The target is an Lsm C-terminal domain-containing protein from Nitrososphaerota, and the sequence used here may be just one domain of it.

Target sequence: MSSLVEKKYIEELSSIVGKRVRVDTEEGEVEGTLIAVDPLLNLIIEIKAETTIRIVYSSKVVKKITLLEELFDLKGLADRLNKVFPNMVKLREDIGAIIVMDKIKVTKSGVVEGTGPSAEKVKQVYDAYLQELKSKKE

Its site combines helical surface with nearby loop and strand residues. The binder is an antibody Fv, numbered sequentially along each chain rather than by an antibody scheme.

Starting design: VH: EVQLVESGGGLVQPGGSLRLSCAASGFTDNDYFIHWVRQAPGKGLEWVASIYIKSLITYYADSVKGRFTISADTSKNTAYLQMNSLRAEDTAVYYCARAPSDSFLDDSDDVYWGQGTLVTVSS VL: DIQMTQSPSSLSASVGDRVTITCRASQSIGKWLAWYQQKPGKAPKLLIYSASNLQSGVPSRFSGSRSGTDFTLTISSLQPEDFATYYCQQAFSILLTFGQGTKVEIK

Co-folded model of the target and the binder:
């Protein structure tokens, strides 16, 4: 029982490497890409801003790790987009994207194709959706 | 050089039908909307229907759903509003407007309006 | 549906007056609001797009502003040709909606 649980735990931890996470510590919250984690929750995250940095956290300071990718619901975003662009929103779960007006592509990372006012509207909806997710994770 | 011309308005009895046309000239692409907007005598502007020319997807105001049909013939650069089961409250000047797909009906250099065609629904 | 509440419904003013017309959206529409001017027997004429951008050929006495879901059209010094009806219109959704209109009349 405990051996099977430990094996499953390690497998689940390994599966989130490379994905976006939020690390909660007593000093605050940090978001980034999980580069490495061990079974004791020693971990490394990478933050990309003007420069790229990596932070090594000891498990002793980590309170919680939240996988941000799993909170993002592509269908939820598509439903919100469909209120602005009725019948022009195509959900492509097979490629992890939403296509708007056959010319704007949005993924969990944001608007990745398309420009102009319609792309700005799509980005506005995306940003509002992210803000909803941030509020719910509290 | 860019022009929109509405036609097909007139007097019709309640329950009758009319087809309005919006002929466009001077445009070079299909990535735009045609909107029909009406104005009853002494009243404000009311959106009626829209068509996205690139994909022919259509939209209708609740007040006209099931009675009006918007369509387009891209080879003639013309949009149509087929109006059936007309009522007295459909009496209005009907304008067509053309706008790029990016802004729907909010863009500085590419929003165009026709001069309107009067539809009178009266016994 | 996004409802646009425009006020006042009418106003009387003199040449040279500063005129302010307001419009409120029932939900967030970002900057995607236009102002139109319409004179009797004429098609609407676009004045302001994207809340604050002046359409080409429109006099600089016209200006638009936004605060959240509240939008304002201002005419800094009213001219004789400005007596008309003004409409706001949201363009955030393809399901377009107009304000009820504001008639600006000679005092």
């Amino acid at each position: 029982m405990s051996s099977l649980v430990e094996k499953k735990y390690i497998e689940e931890l390994s599966s989130i490497v490379g994905k976006r996470v939020r690390v909660d510590t007593e000093e605050g919250e940090v978001e980034g890409t999980l580069i490495a984690v061990d079974p004791l929750l020693n971990l490394i995250i990478e933050i990309k801003a003007e420069t790229t940095i990596r932070i090594v956290y000891s498990s002793k300071v980590v309170k919680k790790i939240t996988l941000l990718e799993e909170l993002f619901d592509l269908k939820g975003l598509a439903d919100r987009l469909n209120k602005v662009f009725p019948n022009m929103v195509k959900l492509r779960e097979d490629i992890g994207a939403i296509i708007v007006m056959d010319k704007i592509k949005v993924t969990k990372s944001g608007v990745v194709e398309g420009t102009g006012p319609s792309a700005e509207k799509v980005k506005q909806v995306y940003d509002a959706y992210l803000q909803e997710l941030k509020s719910k994770k509290e | 050089e860019v022009q929109l011309v509405e036609s097909g308005g007139g007097l019709v009895q309640p329950g009758g039908s009319l087809r309005l046309s919006c002929a466009a000239s001077g445009f070079t692409d299909n990535d735009y909307f045609i909107h029909w907007v009406r104005q009853a005598p002494g009243k404000g502007l009311e959106w009626v229907a829209s068509i996205y020319i690139k994909s022919l997807i259509t939209y209708y105001a609740d007040s006209v759903k099931g009675r009006f049909t918007i369509s387009a013939d891209t080879s003639k650069n013309t949009a149509y509003l087929q109006m059936n089961s007309l009522r007295a409250e459909d009496t209005a000047v009907y304008y067509c407007a053309r706008a790029p797909s990016d802004s729907f009906l909010d863009d500085s250099d590419d929003v165009y309006w026709g001069q309107g065609t009067l539809v009178t629904v009266s016994s | 549906d996004i409802q646009m509440t425009q006020s006042p419904s009418s106003l009387s003013a003199s040449v040279g007056d500063r005129v302010t017309i307001t419009c409120r959206a029932s939900q967030s529409i970002g900057k995607w609001l236009a102002w139109y001017q319409q004179k009797p027997g004429k098609a609407p004429k676009l004045l302001i797009y994207s809340a604050s951008n002046l359409q080409s050929g429109v006099p600089s006495r016209f200006s638009g502003s936004r605060s959240g879901t509240d939008f304002t059209l201002t005419i800094s010094s009213l001219q004789p040709e400005d007596f008309a009806t003004y409409y706001c219109q949201q363009a955030f959704s393809i399901l377009l909606t107009f304000g009820q209109g504001t008639k600006v009349e000679i005092k």

One side of the site comprises target K83 through M88, with M101 and K103. The other is a helical stretch presenting target P117, S118, E120, K121, Q124 and V125. At the start, the heavy chain covers target F85 through M88, M101, K103, P117 and S118, while the light chain lies along the helical stretch and reaches target V84 and P86.

Every structure here is modelled, and every binding outcome is a prediction drawn from it, not a measurement. Each mutant is made from and compared with the reference, meaning the best design so far.

## Mutant 1: heavy-chain D31E and S103F

Heavy-chain D31E with S103F is likely an improvement. In CDR-H1, the longer glutamate keeps the salt bridge that aspartate makes with target K103. In CDR-H3, serine only grazes target P117, S118 and K121, and phenylalanine only grazes K121. These contacts do not explain the gain, and neither swap can be credited alone. Both enter the reference.

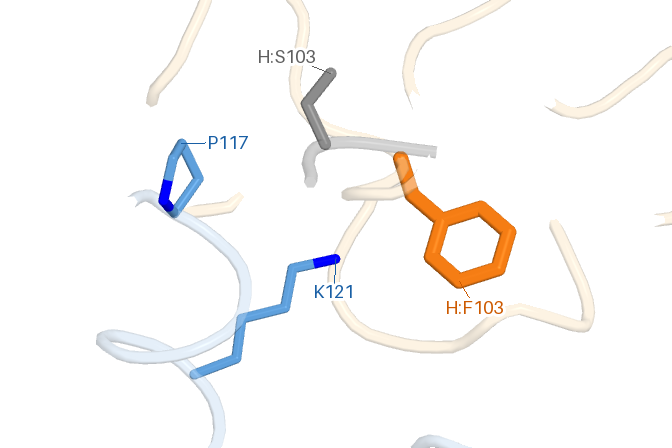
Heavy-chain S103F beside target P117 and K121, with the old side chain in gray, the new one in orange and target residues in blue. Throughout, dashed lines are the polar contacts of just the one model drawn; the discussion ignores those that don't recur across predictions.

## Mutant 2: heavy-chain S101Y

With heavy-chain S101Y, the binder is predicted to bind the target less readily. This CDR-H3 serine hydrogen-bonds to target K103, whereas tyrosine rests against target M101. The neighbouring heavy-chain D102 also loses its salt bridge to target K103. The bulky ring probably disturbs polar pairing that is worth more than the added packing, so serine stays.

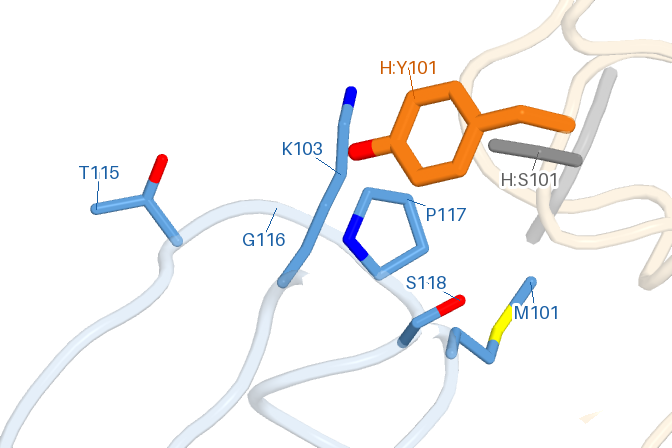
Heavy-chain S101Y among target M101, K103, T115, G116, P117 and S118.

## Mutant 3: light-chain A91D

Light-chain A91D leaves predicted affinity about where it is. This CDR-L3 position hydrogen-bonds to target K121 through its backbone, which either residue can do. An acid near a lysine might be expected to add a salt bridge, but none appears. The reference keeps alanine.

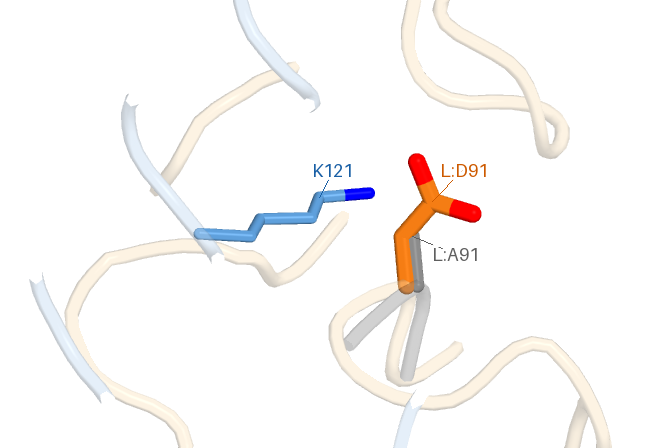
Light-chain A91D beside target K121.

## Mutant 4: light-chain W32F and F92D

Light-chain W32F with F92D is a large predicted regression from the reference. Beforehand, W32 in CDR-L1 lies against target P117, E120 and K121 and hydrogen-bonds to Q124, while F92 in CDR-L3 covers target V84, K121, Q124 and V125. The mutant cannot be placed reliably on the target, so its contacts are unknown. Losing the indole's hydrogen-bond donor and putting a charge against valines are both plausible costs. Neither swap is kept.

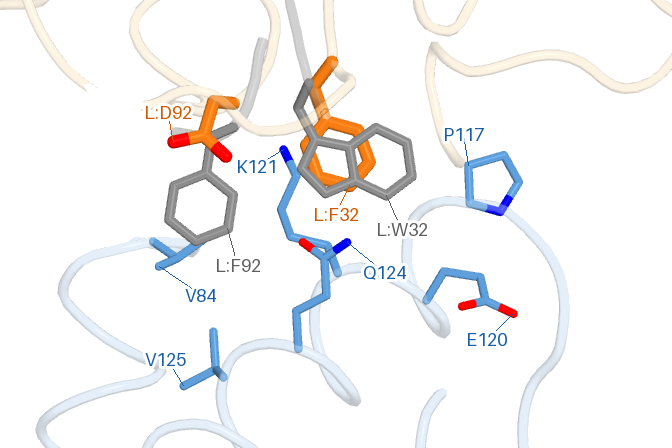
Light-chain W32F and F92D with target V84, P117, E120, K121, Q124 and V125.

## Mutant 5: light-chain F92T

Light-chain F92T is likely a major setback. Again the model offers no trustworthy bound arrangement, but this time a single swap is responsible. Threonine is probably too short and polar to replace a ring that spans target V84, V125 and the aliphatic parts of K121 and Q124. Phenylalanine stays.

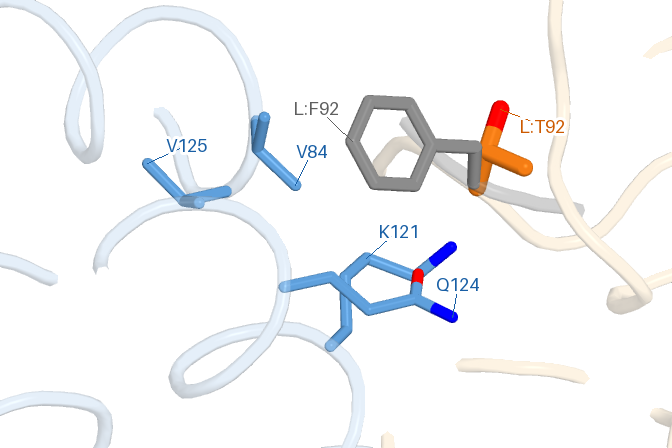
Light-chain F92T with target V84, K121, Q124 and V125.

## Mutant 6: heavy-chain Y59W

With heavy-chain Y59W, the binder is expected to bind more readily. At this CDR-H2 position, both residues hydrogen-bond to the backbone of target P86 and sit against P86 and M88. The larger indole may cover this nonpolar patch more fully while still supplying a donor. The gain comes even though heavy-chain E31 loses its salt bridge to target K103. The swap joins the reference.

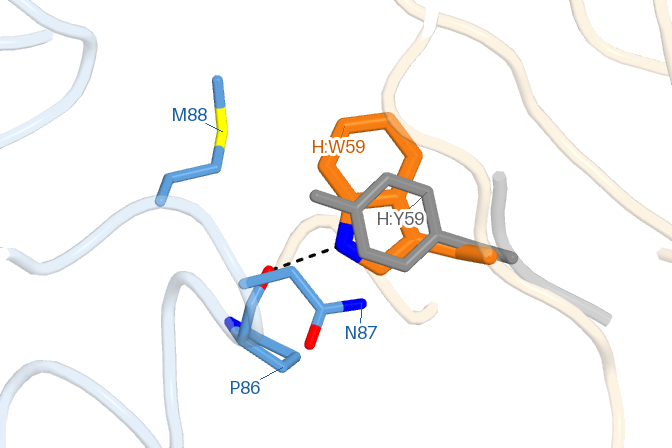
Heavy-chain Y59W beside target P86, N87 and M88.

## Mutant 7: light-chain G30D and W32F

Light-chain G30D with W32F sharply worsens predicted affinity. In CDR-L1, glycine only brushes target Q124; aspartate presses against it and brings a negative charge close to target E120. Phenylalanine retains the tryptophan's packing against target P117, E120 and K121 but loses the hydrogen bond to Q124. The bond from heavy-chain S101 to target K103 also disappears. Charge repulsion and lost hydrogen bonds could each contribute, and the swaps cannot be separated here. Both are dropped.

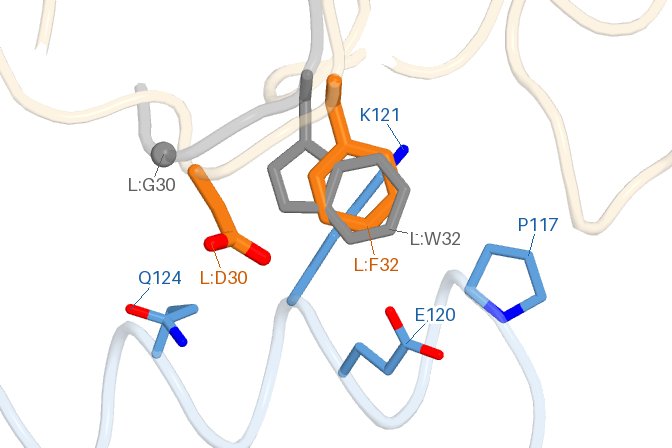
Light-chain G30D and W32F with target P117, E120, K121 and Q124.

## Mutant 8: light-chain F92Y

Light-chain F92Y is a predicted step back from the reference. Tyrosine still meets target V84 and V125, and its backbone hydrogen-bonds to K121, but the phenylalanine's packing against K121 and Q124 is gone. Heavy-chain D102 also loses its salt bridge to target K103. Even an added hydroxyl seems to disturb the fit of this ring, so the reference is unchanged.

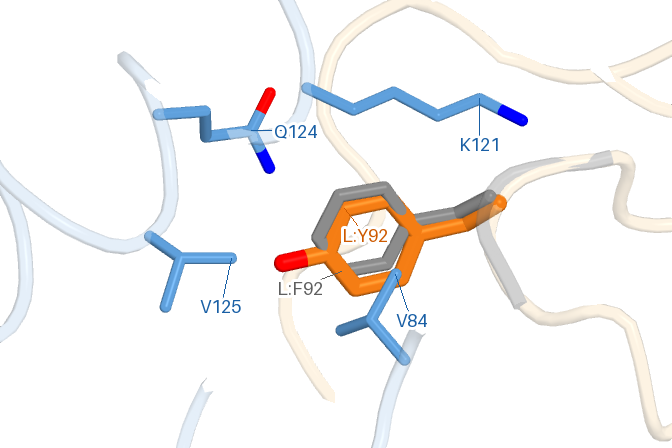
Light-chain F92Y with target V84, K121, Q124 and V125.

## Mutant 9: light-chain G30N

Light-chain G30N is likely a severe setback. Where glycine hardly reaches target Q124, asparagine packs against it and forms a hydrogen bond. Light-chain W32 gains packing against that glutamine as light-chain F92 loses it, and heavy-chain F103 picks up target F85.

These mostly added contacts do not explain so large a loss. Since both mutants that replace this glycine fare badly, the loop may need its small size or backbone freedom. Glycine stays.

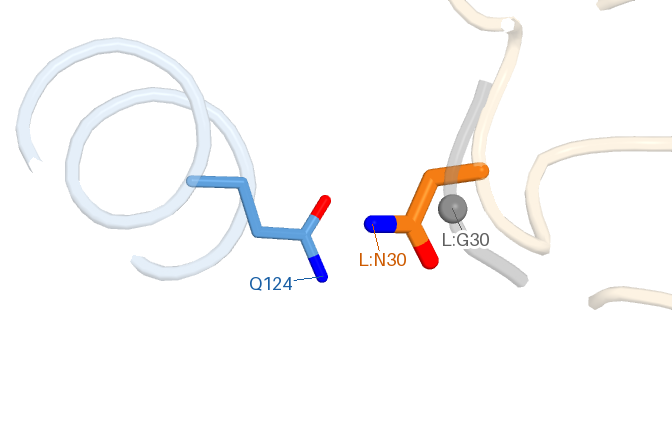
Light-chain G30N beside target Q124.

## Mutant 10: light-chain I29N

With light-chain I29N, the binder is predicted to bind much as before. Isoleucine and asparagine both make only glancing contact with target Q124, which may be why this CDR-L1 position tolerates a change in polarity. The swap is not carried forward.

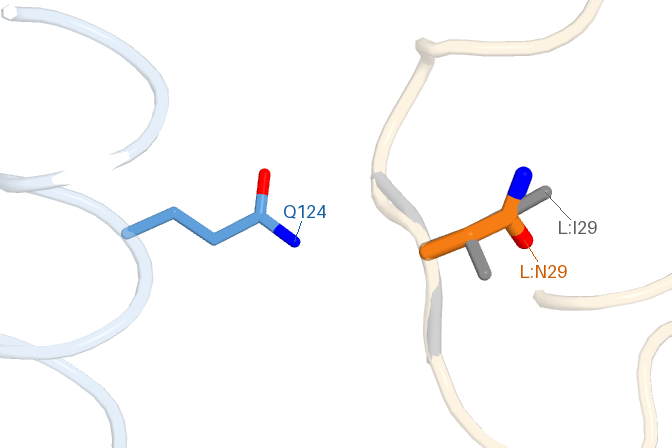
Light-chain I29N beside target Q124.

## Mutant 11: heavy-chain F103Q and light-chain W32Y

Heavy-chain F103Q with light-chain W32Y lowers computed affinity. Glutamine settles against target P117, where phenylalanine only skims target K121. Tyrosine keeps the tryptophan's contact with target K121 and hydrogen-bonds to E120, but gives up packing against P117 and E120 and the bond to Q124. Heavy-chain S101 also loses its bond to target K103. Reduced coverage of the helix is a plausible cause, although either swap could be responsible. Neither is kept.

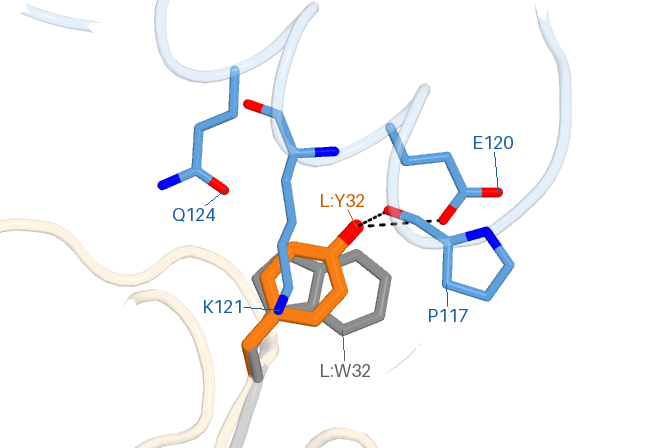
Light-chain W32Y with target P117, E120, K121 and Q124.

## Mutant 12: light-chain S93E

Light-chain S93E brings essentially no predicted change from the reference. In CDR-L3, glutamate preserves the serine's packing against target V84 but not its hydrogen bond to that residue's backbone. Nearby, light-chain I94 gains contact with target F85, while light-chain L95 loses target P86. The changes may roughly cancel, and serine stays.

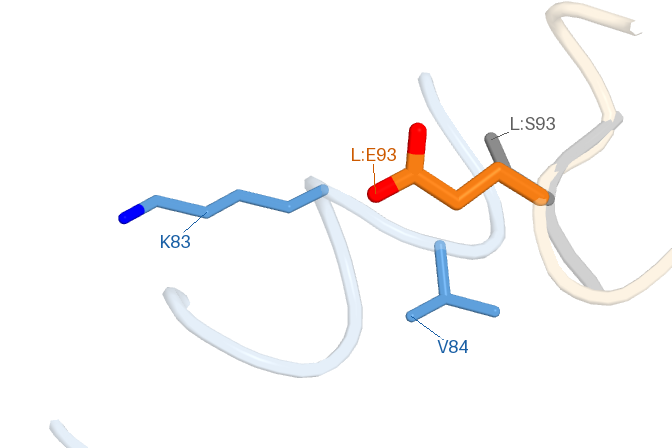
Light-chain S93E beside target K83 and V84.

## Mutant 13: light-chain A91D

Light-chain A91D, tried on the present reference, is likely an improvement. Alanine and aspartate again make the same backbone hydrogen bond to target K121, so the contacts do not account for the gain. The only sequence difference from mutant 3, where the swap is neutral, is heavy-chain Y59W. The benefit may depend on that background, or may reflect variation between predictions. The swap enters the reference.

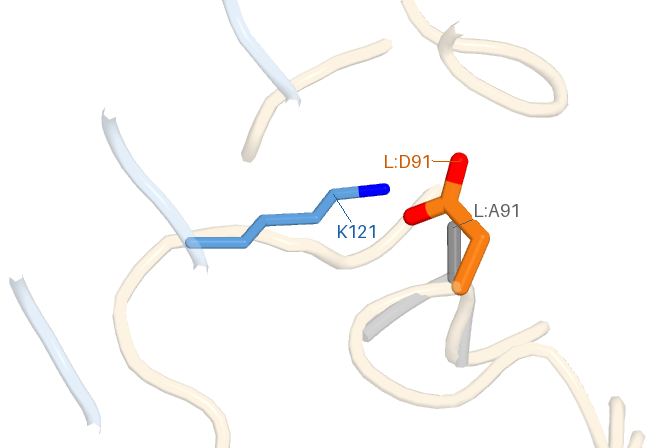
Light-chain A91D beside target K121.

## Mutant 14: heavy-chain W59Y and S101D

With heavy-chain W59Y and S101D, the binder is expected to bind less readily. Tyrosine makes the same kinds of contact with target P86 and M88 as tryptophan. Aspartate replaces the serine's hydrogen bond to target K103 with a salt bridge, meets target M101, and bonds through its backbone to target S118.

Elsewhere, heavy-chain Y52 gains packing against target M88, but heavy-chain T58 loses its backbone bond to target N87, and light-chain S93 loses its bond and packing with target V84. Undoing the favorable tryptophan swap may explain the decline, but the aspartate is never tested alone. Neither swap is kept.

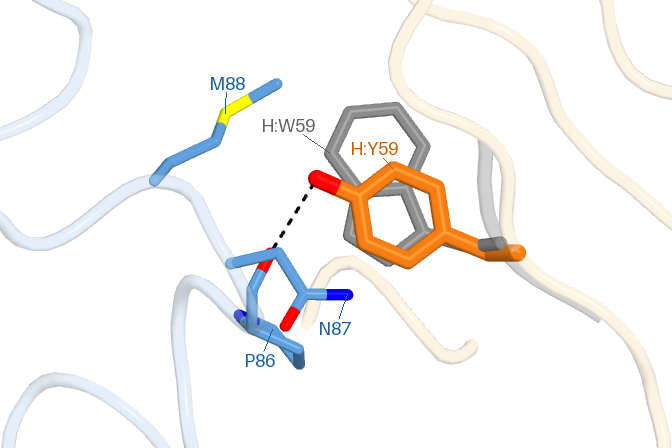
Heavy-chain W59Y beside target P86, N87 and M88.

## The resulting design

The best design is mutant 13, which carries heavy-chain D31E, Y59W and S103F and light-chain A91D. It is predicted to bind far better than the start, with moderate confidence in the modelled interface.

Final design: VH: EVQLVESGGGLVQPGGSLRLSCAASGFTDNEYFIHWVRQAPGKGLEWVASIYIKSLITWYADSVKGRFTISADTSKNTAYLQMNSLRAEDTAVYYCARAPSDFFLDDSDDVYWGQGTLVTVSS VL: DIQMTQSPSSLSASVGDRVTITCRASQSIGKWLAWYQQKPGKAPKLLIYSASNLQSGVPSRFSGSRSGTDFTLTISSLQPEDFATYYCQQDFSILLTFGQGTKVEIK

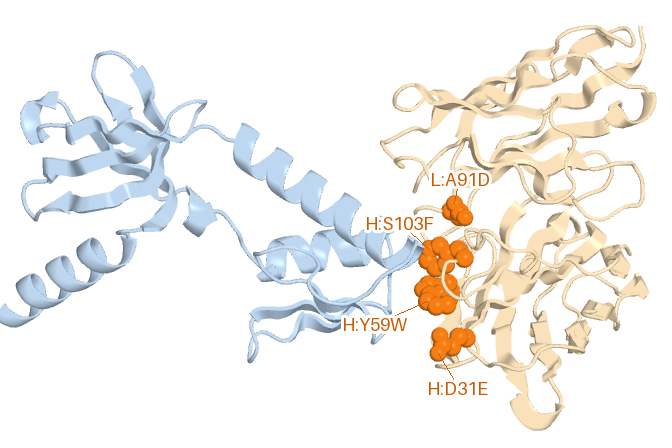
The whole final complex, with the target in pale blue, the binder in pale orange and side chains that differ from the start as orange spheres.

## What this target wants

The predictions favor aromatic coverage on both sides of the site. The clearest case is phenylalanine at light-chain 92, against target V84, K121, Q124 and V125: tyrosine is worse there and threonine far worse. At heavy-chain 59, tryptophan is preferred to tyrosine over target P86 and M88. Light-chain W32 packs along the helix and bonds to target Q124, and it appears worth keeping, although it is only ever replaced alongside another swap.

Around these rings, the predictions favor glycine at light-chain 30 and a small polar serine at heavy-chain 101, facing target K103. Aspartate at light-chain 91 helps only in the later background, and heavy-chain E31 and F103 are supported only as a pair. The final model also joins light-chain K31 to target E120 by a salt bridge, and hydrogen-bonds heavy-chain D102 to target S118 and the backbone of light-chain I94 to that of target V84, though no swap tests these positions. Light-chain 29 and 93 each tolerate the one swap tried.

The changes to avoid are small or polar residues at light-chain 92, a bulky ring at heavy-chain 101, and asparagine or probably aspartate at light-chain 30, where added contacts come with weaker predicted binding.